An exposed β-strand beside a helix poses a double chemical problem: a binder has to replace the hydrogen bonds that the backbone makes with water, while also fitting an uneven mix of greasy and charged side chains. That is the site here, on endoribonuclease L-PSP from Pseudomonadota. All structures and outcomes below are computed predictions, not measurements.

Target sequence: MFISGQVAMKENGEIEAGGIEAQTRKTMENLIAALALADCTLDDVAKVGVWLDDPRDFWTFNRVYASYFPNGGPARSTVRSQIMVDAKVEIDAVVYKPLG

Starting minibinder, 93 residues: HRLIIELRLRNGGGTYISLVFYYEDPDGTIYTYDVDVEVSKTADGKVKIDILVIADSNISEAEVEEFAARLVDRARDFFGEDAIITVTWVIEQ

This is the structural model for those sequences.
């Protein structure tokens, strides 16, 4: 089980100070970087887990998130949960990539 | 043959990326690499990427070295030629 996922952490170690829109974009950028290290793209993602600290952020989060998947995306679970750091959103992913 | 990757991204004193690579052979044997990556910036603004690879005990040193070399190549391709990339690996006992 993947216990924690991406948050909107900047390279200086601070959490992105912006609201849910800015934090979602940064979290997605961090996810894309992680995928590239695995020679993968968002198209290879089979499942996404999302944790939101505040359920009132859902629609803004979802609008930004969906912009990364213009043709639809992987299966997604979204849960309201307290996040261990001062972050509004946390994302993890499972990738399935058949090798020939 | 298949590759299953579990991505786990953590908070800490920088941008942390946690990856678990599962490689399955045709006979059902699973080879696991745990990869921890810290992304930061140097004082002059270059991206710094510190990679730790923890390989399962059934993986040879030669295999770990090849895996680590591929990670370095991908990191350089994504973050640019000016990125400072280090890699360390250990084989789990």
């Amino acid at each position: 089980m993947f216990i924690s996922g991406q948050v909107a952490m900047k390279e200086n170690g601070e959490i992105e100070a912006g609201g849910i829109e800015a934090q979602t974009r940064k979290t997605m950028e961090n996810l894309i970087a992680a995928l590239a290290l695995a020679d993968c793209t968002l198209d290879d993602v089979a499942k996404v887990g999302v944790w939101l600290d505040d359920p009132r952020d859902f629609w803004t989060f979802n609008r930004v998130y969906a912009s990364y998947f213009p043709n639809g995306g992987p299966a997604r679970s979204t849960v309201r949960s307290q996040i261990m750091v001062d972050a509004k959103v946390e994302i993890d992913a499972v990738v399935y990539k058949p090798l020939g | 043959h298949r590759l299953i990757i579990e991505l786990r991204l953590r908070n800490g004193g920088g941008t942390y990326i946690s990856l678990v690579f599962y490689y399955e052979d045709p006979d059902g044997t699973i080879y696991t690499y745990d990869v921890d990556v810290e992304v930061s910036k140097t004082a002059d603004g270059k991206v710094k990427i510190d990679i730790l690879v923890i390989a399962d005990s059934n993986i040879s040193e030669a295999e770990v070295e090849e895996f680590a070399a591929r990670l370095v190549d991908r990191a350089r391709d994504f973050f640019g030629e000016d990125a400072i990339i280090t890699v360390t690996w250990v084989i789990e006992q």

Each mutation is made in the binder, on the best design so far.

According to the prediction, S40→I makes the binder no better or worse at holding the target. The serine, on strand 3, grazes target E11, while isoleucine finds no lasting partner. The binder shifts, giving its R8 a salt bridge to target D92 and its L9 a backbone hydrogen bond to target I91, without net benefit. S40 stays.

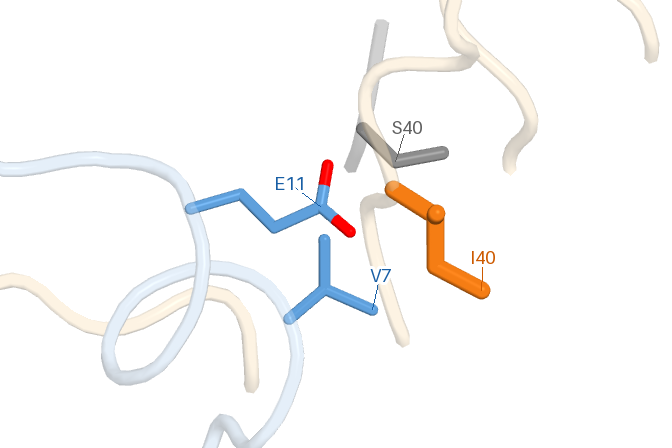
S40→I, with the old side chain in gray, the new one in orange, and target V7 and E11 in blue. Only one of the repeated predictions is pictured each time, with dashes for its possible hydrogen bonds; the text counts only contacts that most of the models share.

The L9→Q variant's predicted grip is no tighter or looser than before. Leucine, on strand 1, lies against target G5 and Q6 and bonds to the G5 backbone. Glutamine only brushes target V7, N30 and E90, suggesting that the lost contacts are worth little in this pose. L9 stays.

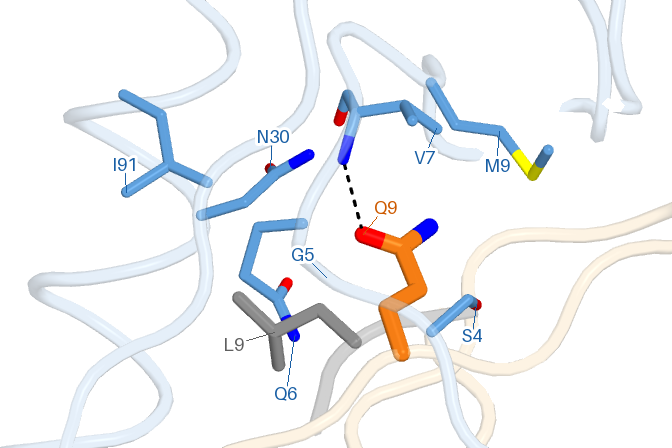
L9→Q near target G5, Q6, V7 and N30.

With L7→V and I17→L installed, the design is expected to be an equivalent binder. On strand 1, valine loses leucine's contacts with target A34 and L35 and its backbone bond to A93. On strand 2, residue 17 meets target A34 either way. The contacts don't explain why the losses are tolerated, and neither mutation is kept.

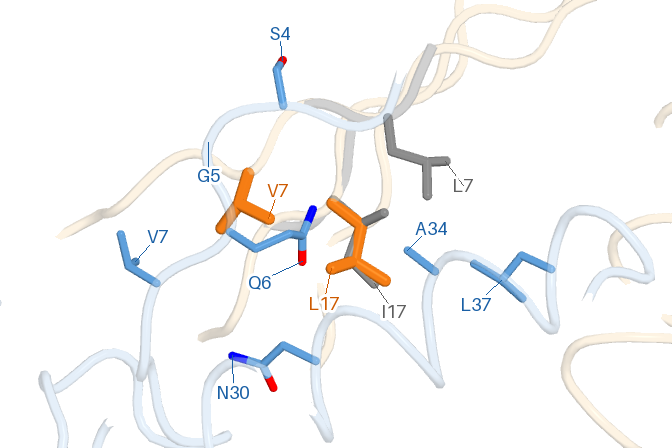
L7→V and I17→L near target N30, A34 and L37, with the old binder overlaid on the new pose.

L3→A leaves the predicted hold about the same. Leucine rests on target L99, whereas alanine just skims K97 and L99, and binder I5 loses its packing against target V95. Bulk at this end of strand 1 seems dispensable, but the starting design remains the best so far.

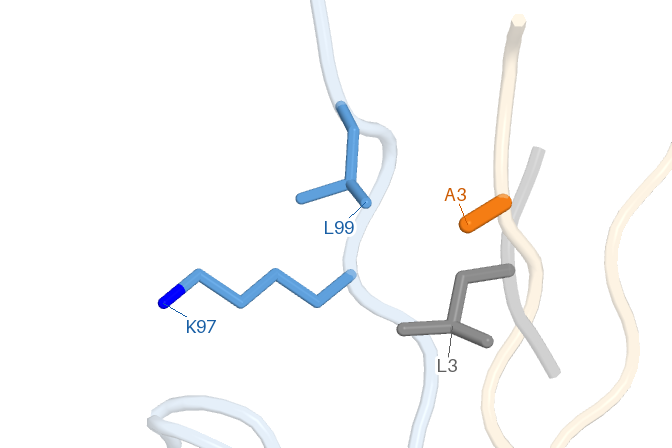
L3→A beside target K97 and L99.

The variant with I5→V and R74→N has a tighter computed grip. Valine keeps strand 1's backbone bond to target V95 but gives up isoleucine's packing against A38 and V95. On the binder's helix, asparagine still touches target L37 and bonds to its backbone, shedding arginine's contacts with A38 and D39. Shorter side chains may let the surfaces settle together, though neither mutation can be credited alone. Both carry forward.

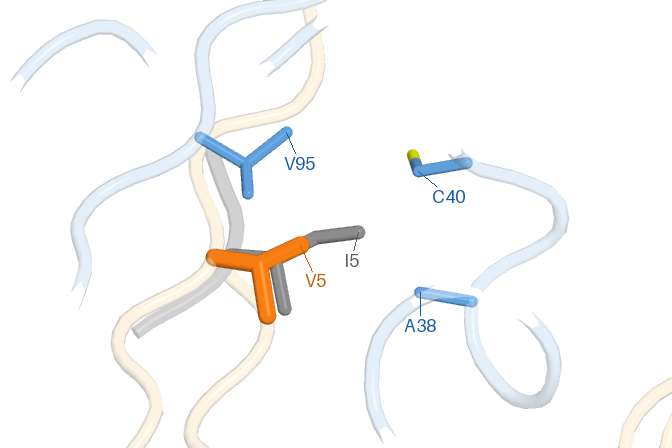
I5→V beside target A38, C40 and V95.

With L3→Q and F21→D, the design is predicted to be a far inferior binder. Beforehand, binder L3 contacts target L99 and bonds to the K97 backbone, while binder F21, on strand 2, covers target A38. The variant cannot be placed reliably, so its contacts are unknown. Burying aspartate's charge is a plausible cost, but glutamine may contribute too. Both are dropped.

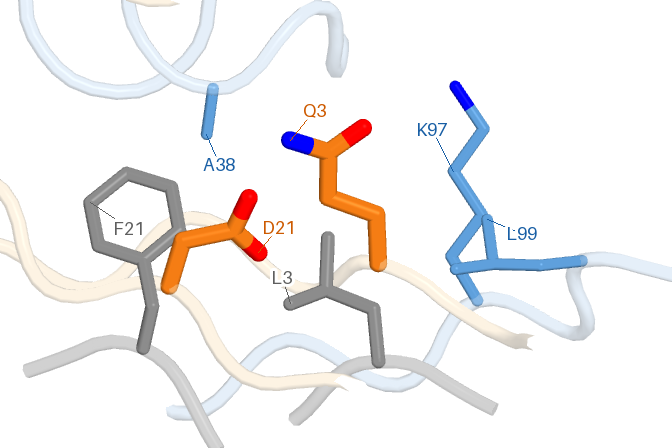
L3→Q and F21→D overlaid on the earlier design's pose, near target A38, K97 and L99.

In the prediction, E6→R neither helps nor hurts the hold. Glutamate, on strand 1, lightly touches target A93 and V94, while arginine lies against target F2 and pairs with its backbone. Neither forms a salt bridge to the target, which may be why reversing the charge matters little. E6 stays.

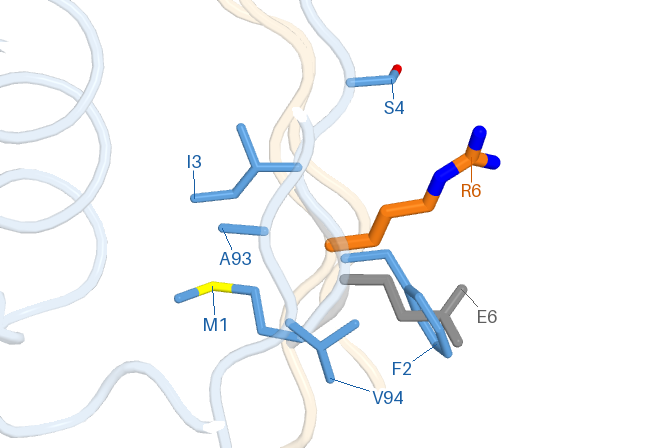
E6→R near target F2, A93 and V94.

The F78→R variant's modelled grip is looser than before. From the binder's helix, phenylalanine spreads across target I32, A33 and A36, but arginine reaches only A33. A broad nonpolar ring probably covers this greasy helix face better than a flexible charged chain, and F78 is retained.

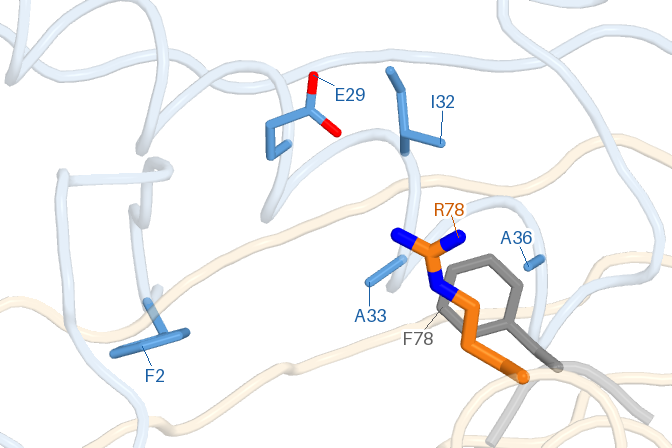
F78→R facing target I32, A33 and A36.

With V5→A installed, the design is expected to be an inferior binder. Both residues make the backbone bond to target V95, so the contacts don't explain the drop. Valine's stronger preference for β-strands is one possibility. V5 stays.

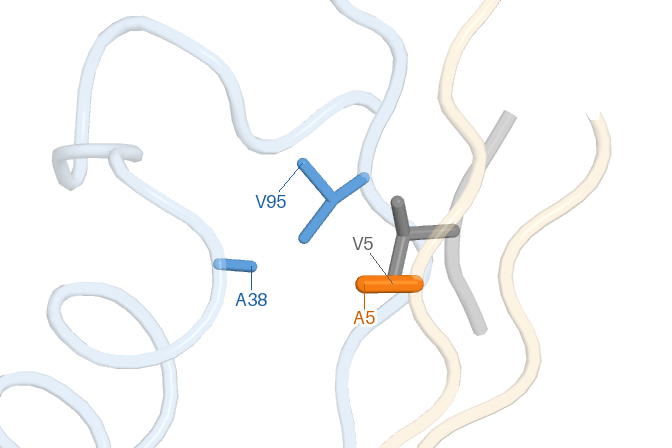
V5→A beside target A38 and V95.

According to the prediction, L7→I makes the binder better at holding the target. Isoleucine preserves the contacts with target A34 and L35 and the backbone bond to A93, while trading side-chain contact with A93 for L31. Binder H1 also gains target G100, and binder L9 gains target T27. Branching near the backbone may steady the strand, with more reach toward the target helix than valine offers. This becomes the best design so far.

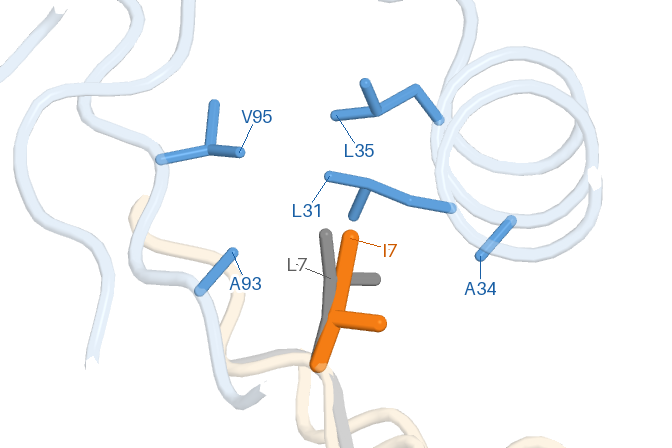
L7→I among target L31, A34, L35 and A93.

For E6→Y with R8→Y, the computed grip is about unchanged. Tyrosine 6 settles against target V94, which glutamate only grazes, and tyrosine 8 lies on target D92 as arginine does. Binder Y16 gains target M9, but binder H1 and G13 lose their links to target G100 and N30, respectively. The changes may cancel, and neither mutation is kept.

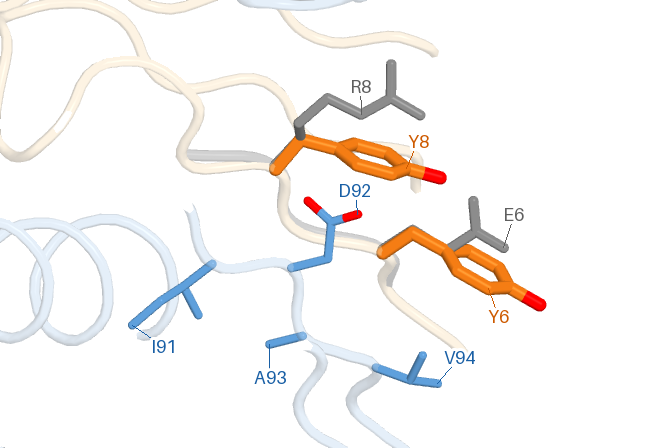
E6→Y and R8→Y along target I91, D92, A93 and V94.

With L9→R, the prediction is an inferior binder. By now, leucine nestles against target T27, N30 and L31 and bonds to the I91 backbone. Arginine instead meets target V7 and V85 in a shifted pose, and binder R8, G13 and L19 lose contacts. Position 9 apparently now occupies a niche that suits a charge poorly, so leucine stays.

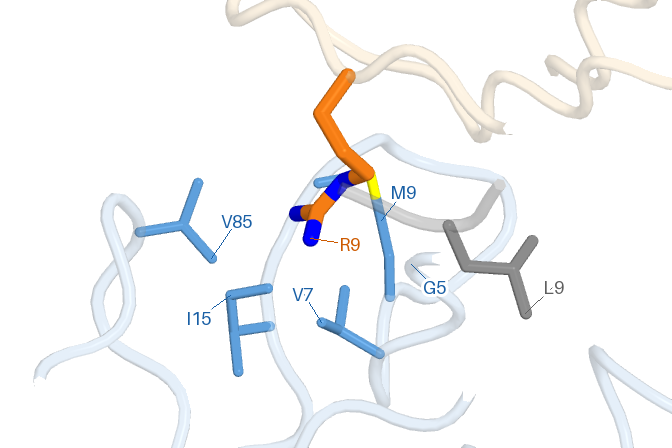
L9→R near target V7 and V85, with the old binder overlaid on the new pose.

A75→R makes the predicted hold far worse. Alanine, on the binder's helix, scarcely reaches target L37. Arginine presses against it, and binder H1 loses target G100. Those changes hardly explain so large a drop, though there may be too little room or water for a long charged chain. A75 stays.

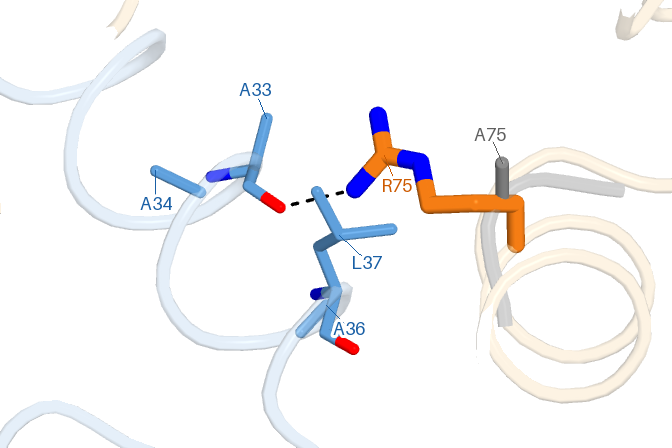
A75→R facing target A33, A34, A36 and L37.

The L19→M variant's predicted grip is tighter than before. Both side chains reach from strand 2 to target A34, so the differences lie nearby. Binder I17 moves from target A34 to N30, binder A75 closes onto target L37, and the backbone of binder G13 bonds to target K26. Flexible, unbranched methionine may let its neighbours seat better. The mutation carries forward.

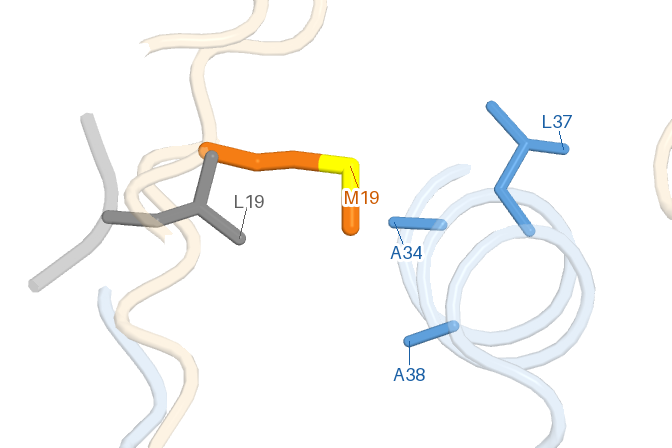
L19→M beside target A34, L37 and A38.

With L9→A installed, the design is expected to bind less well. Alanine keeps target N30, L31 and the backbone bond to I91, but loses side-chain contact with T27 and I91. The pose shifts, and although binder R8 gains a salt bridge to target E90, binder R10 loses one to target D92 and binder G12 unpairs from target V89. Alanine probably underfills the niche, and L9 is retained.

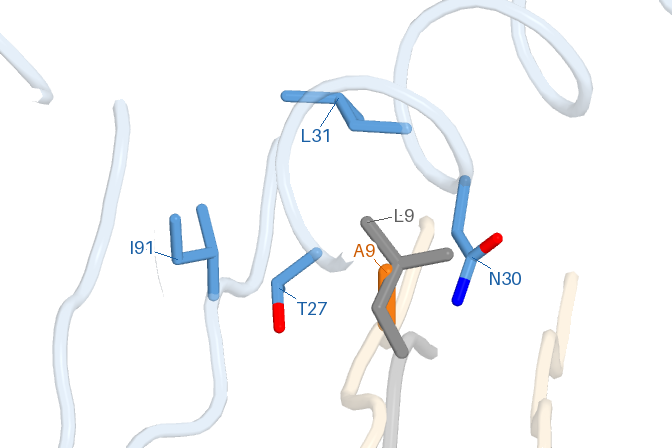
L9→A among target T27, N30, L31 and I91.

Together, L9→M and F21→M are predicted to make the binder far worse at holding the target. As the pose moves, methionine 9 leaves leucine's niche and backbone bond, merely brushing target I3, S4 and D92. Binder R10 also loses its salt bridge to target E90. Residue 21 still meets target A38, which casts suspicion on position 9 without isolating it. Neither mutation is kept.

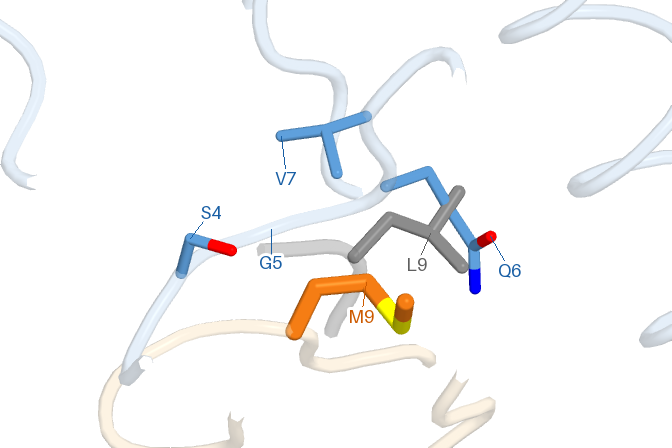
L9→M near target S4, G5, Q6 and V7, with the old binder overlaid on the new pose.

The L52→R variant's computed grip is no tighter or looser than before. Neither side chain at this strand 4 position makes lasting contact with the target, which probably explains the indifference. L52 stays.

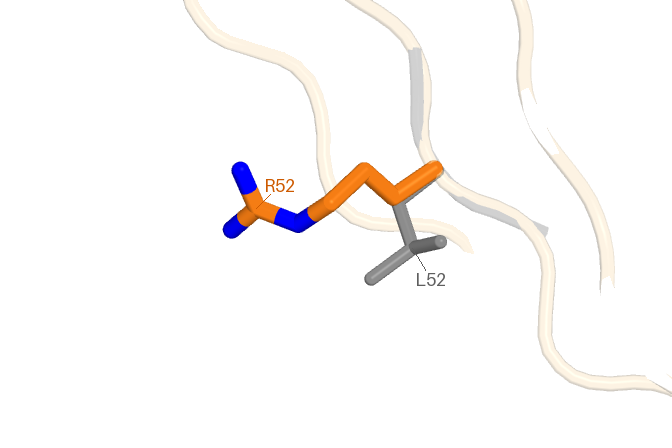
L52→R, with the old binder overlaid on the new pose and no target residue near enough to draw.

The best design overall combines I5→V, L7→I, L19→M and R74→N. It is predicted to bind far better than the start, with a confidently modelled interface.

Final sequence: HRLIVEIRLRNGGGTYISMVFYYEDPDGTIYTYDVDVEVSKTADGKVKIDILVIADSNISEAEVEEFAARLVDNARDFFGEDAIITVTWVIEQ

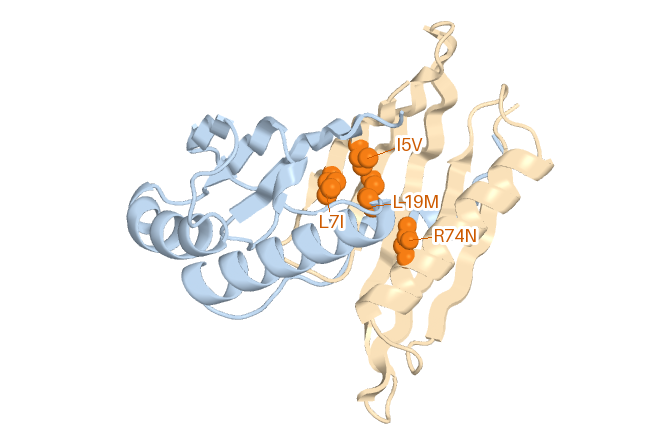
The final complex, with the target in pale blue, the binder in pale orange, and side chains that differ from the start as orange spheres.

For this target, the predictions favor a binder strand whose positions 3, 5, 7 and 9 pair with the backbone of target K97, V95, A93 and I91. They prefer β-branched valine at 5 and isoleucine at 7, plus leucine at 9 once it faces target T27, N30 and L31. Just beyond that strand, binder R10 supplies a positive charge for target E90 and D92.

Over the target helix, they favor mostly nonpolar cover from the binder: flexible methionine at 19, phenylalanine at 21 and 78, and small alanine at 75, with asparagine at 74 bonding to the target L37 backbone. The evidence for 21 and 74 comes only from paired mutations. Binder positions 6, 8, 40 and 52 tolerate the changes tried. To preserve predicted binding, avoid trimming 5 or 9 to alanine, and keep charge away from 9, 75, 78 and probably 21.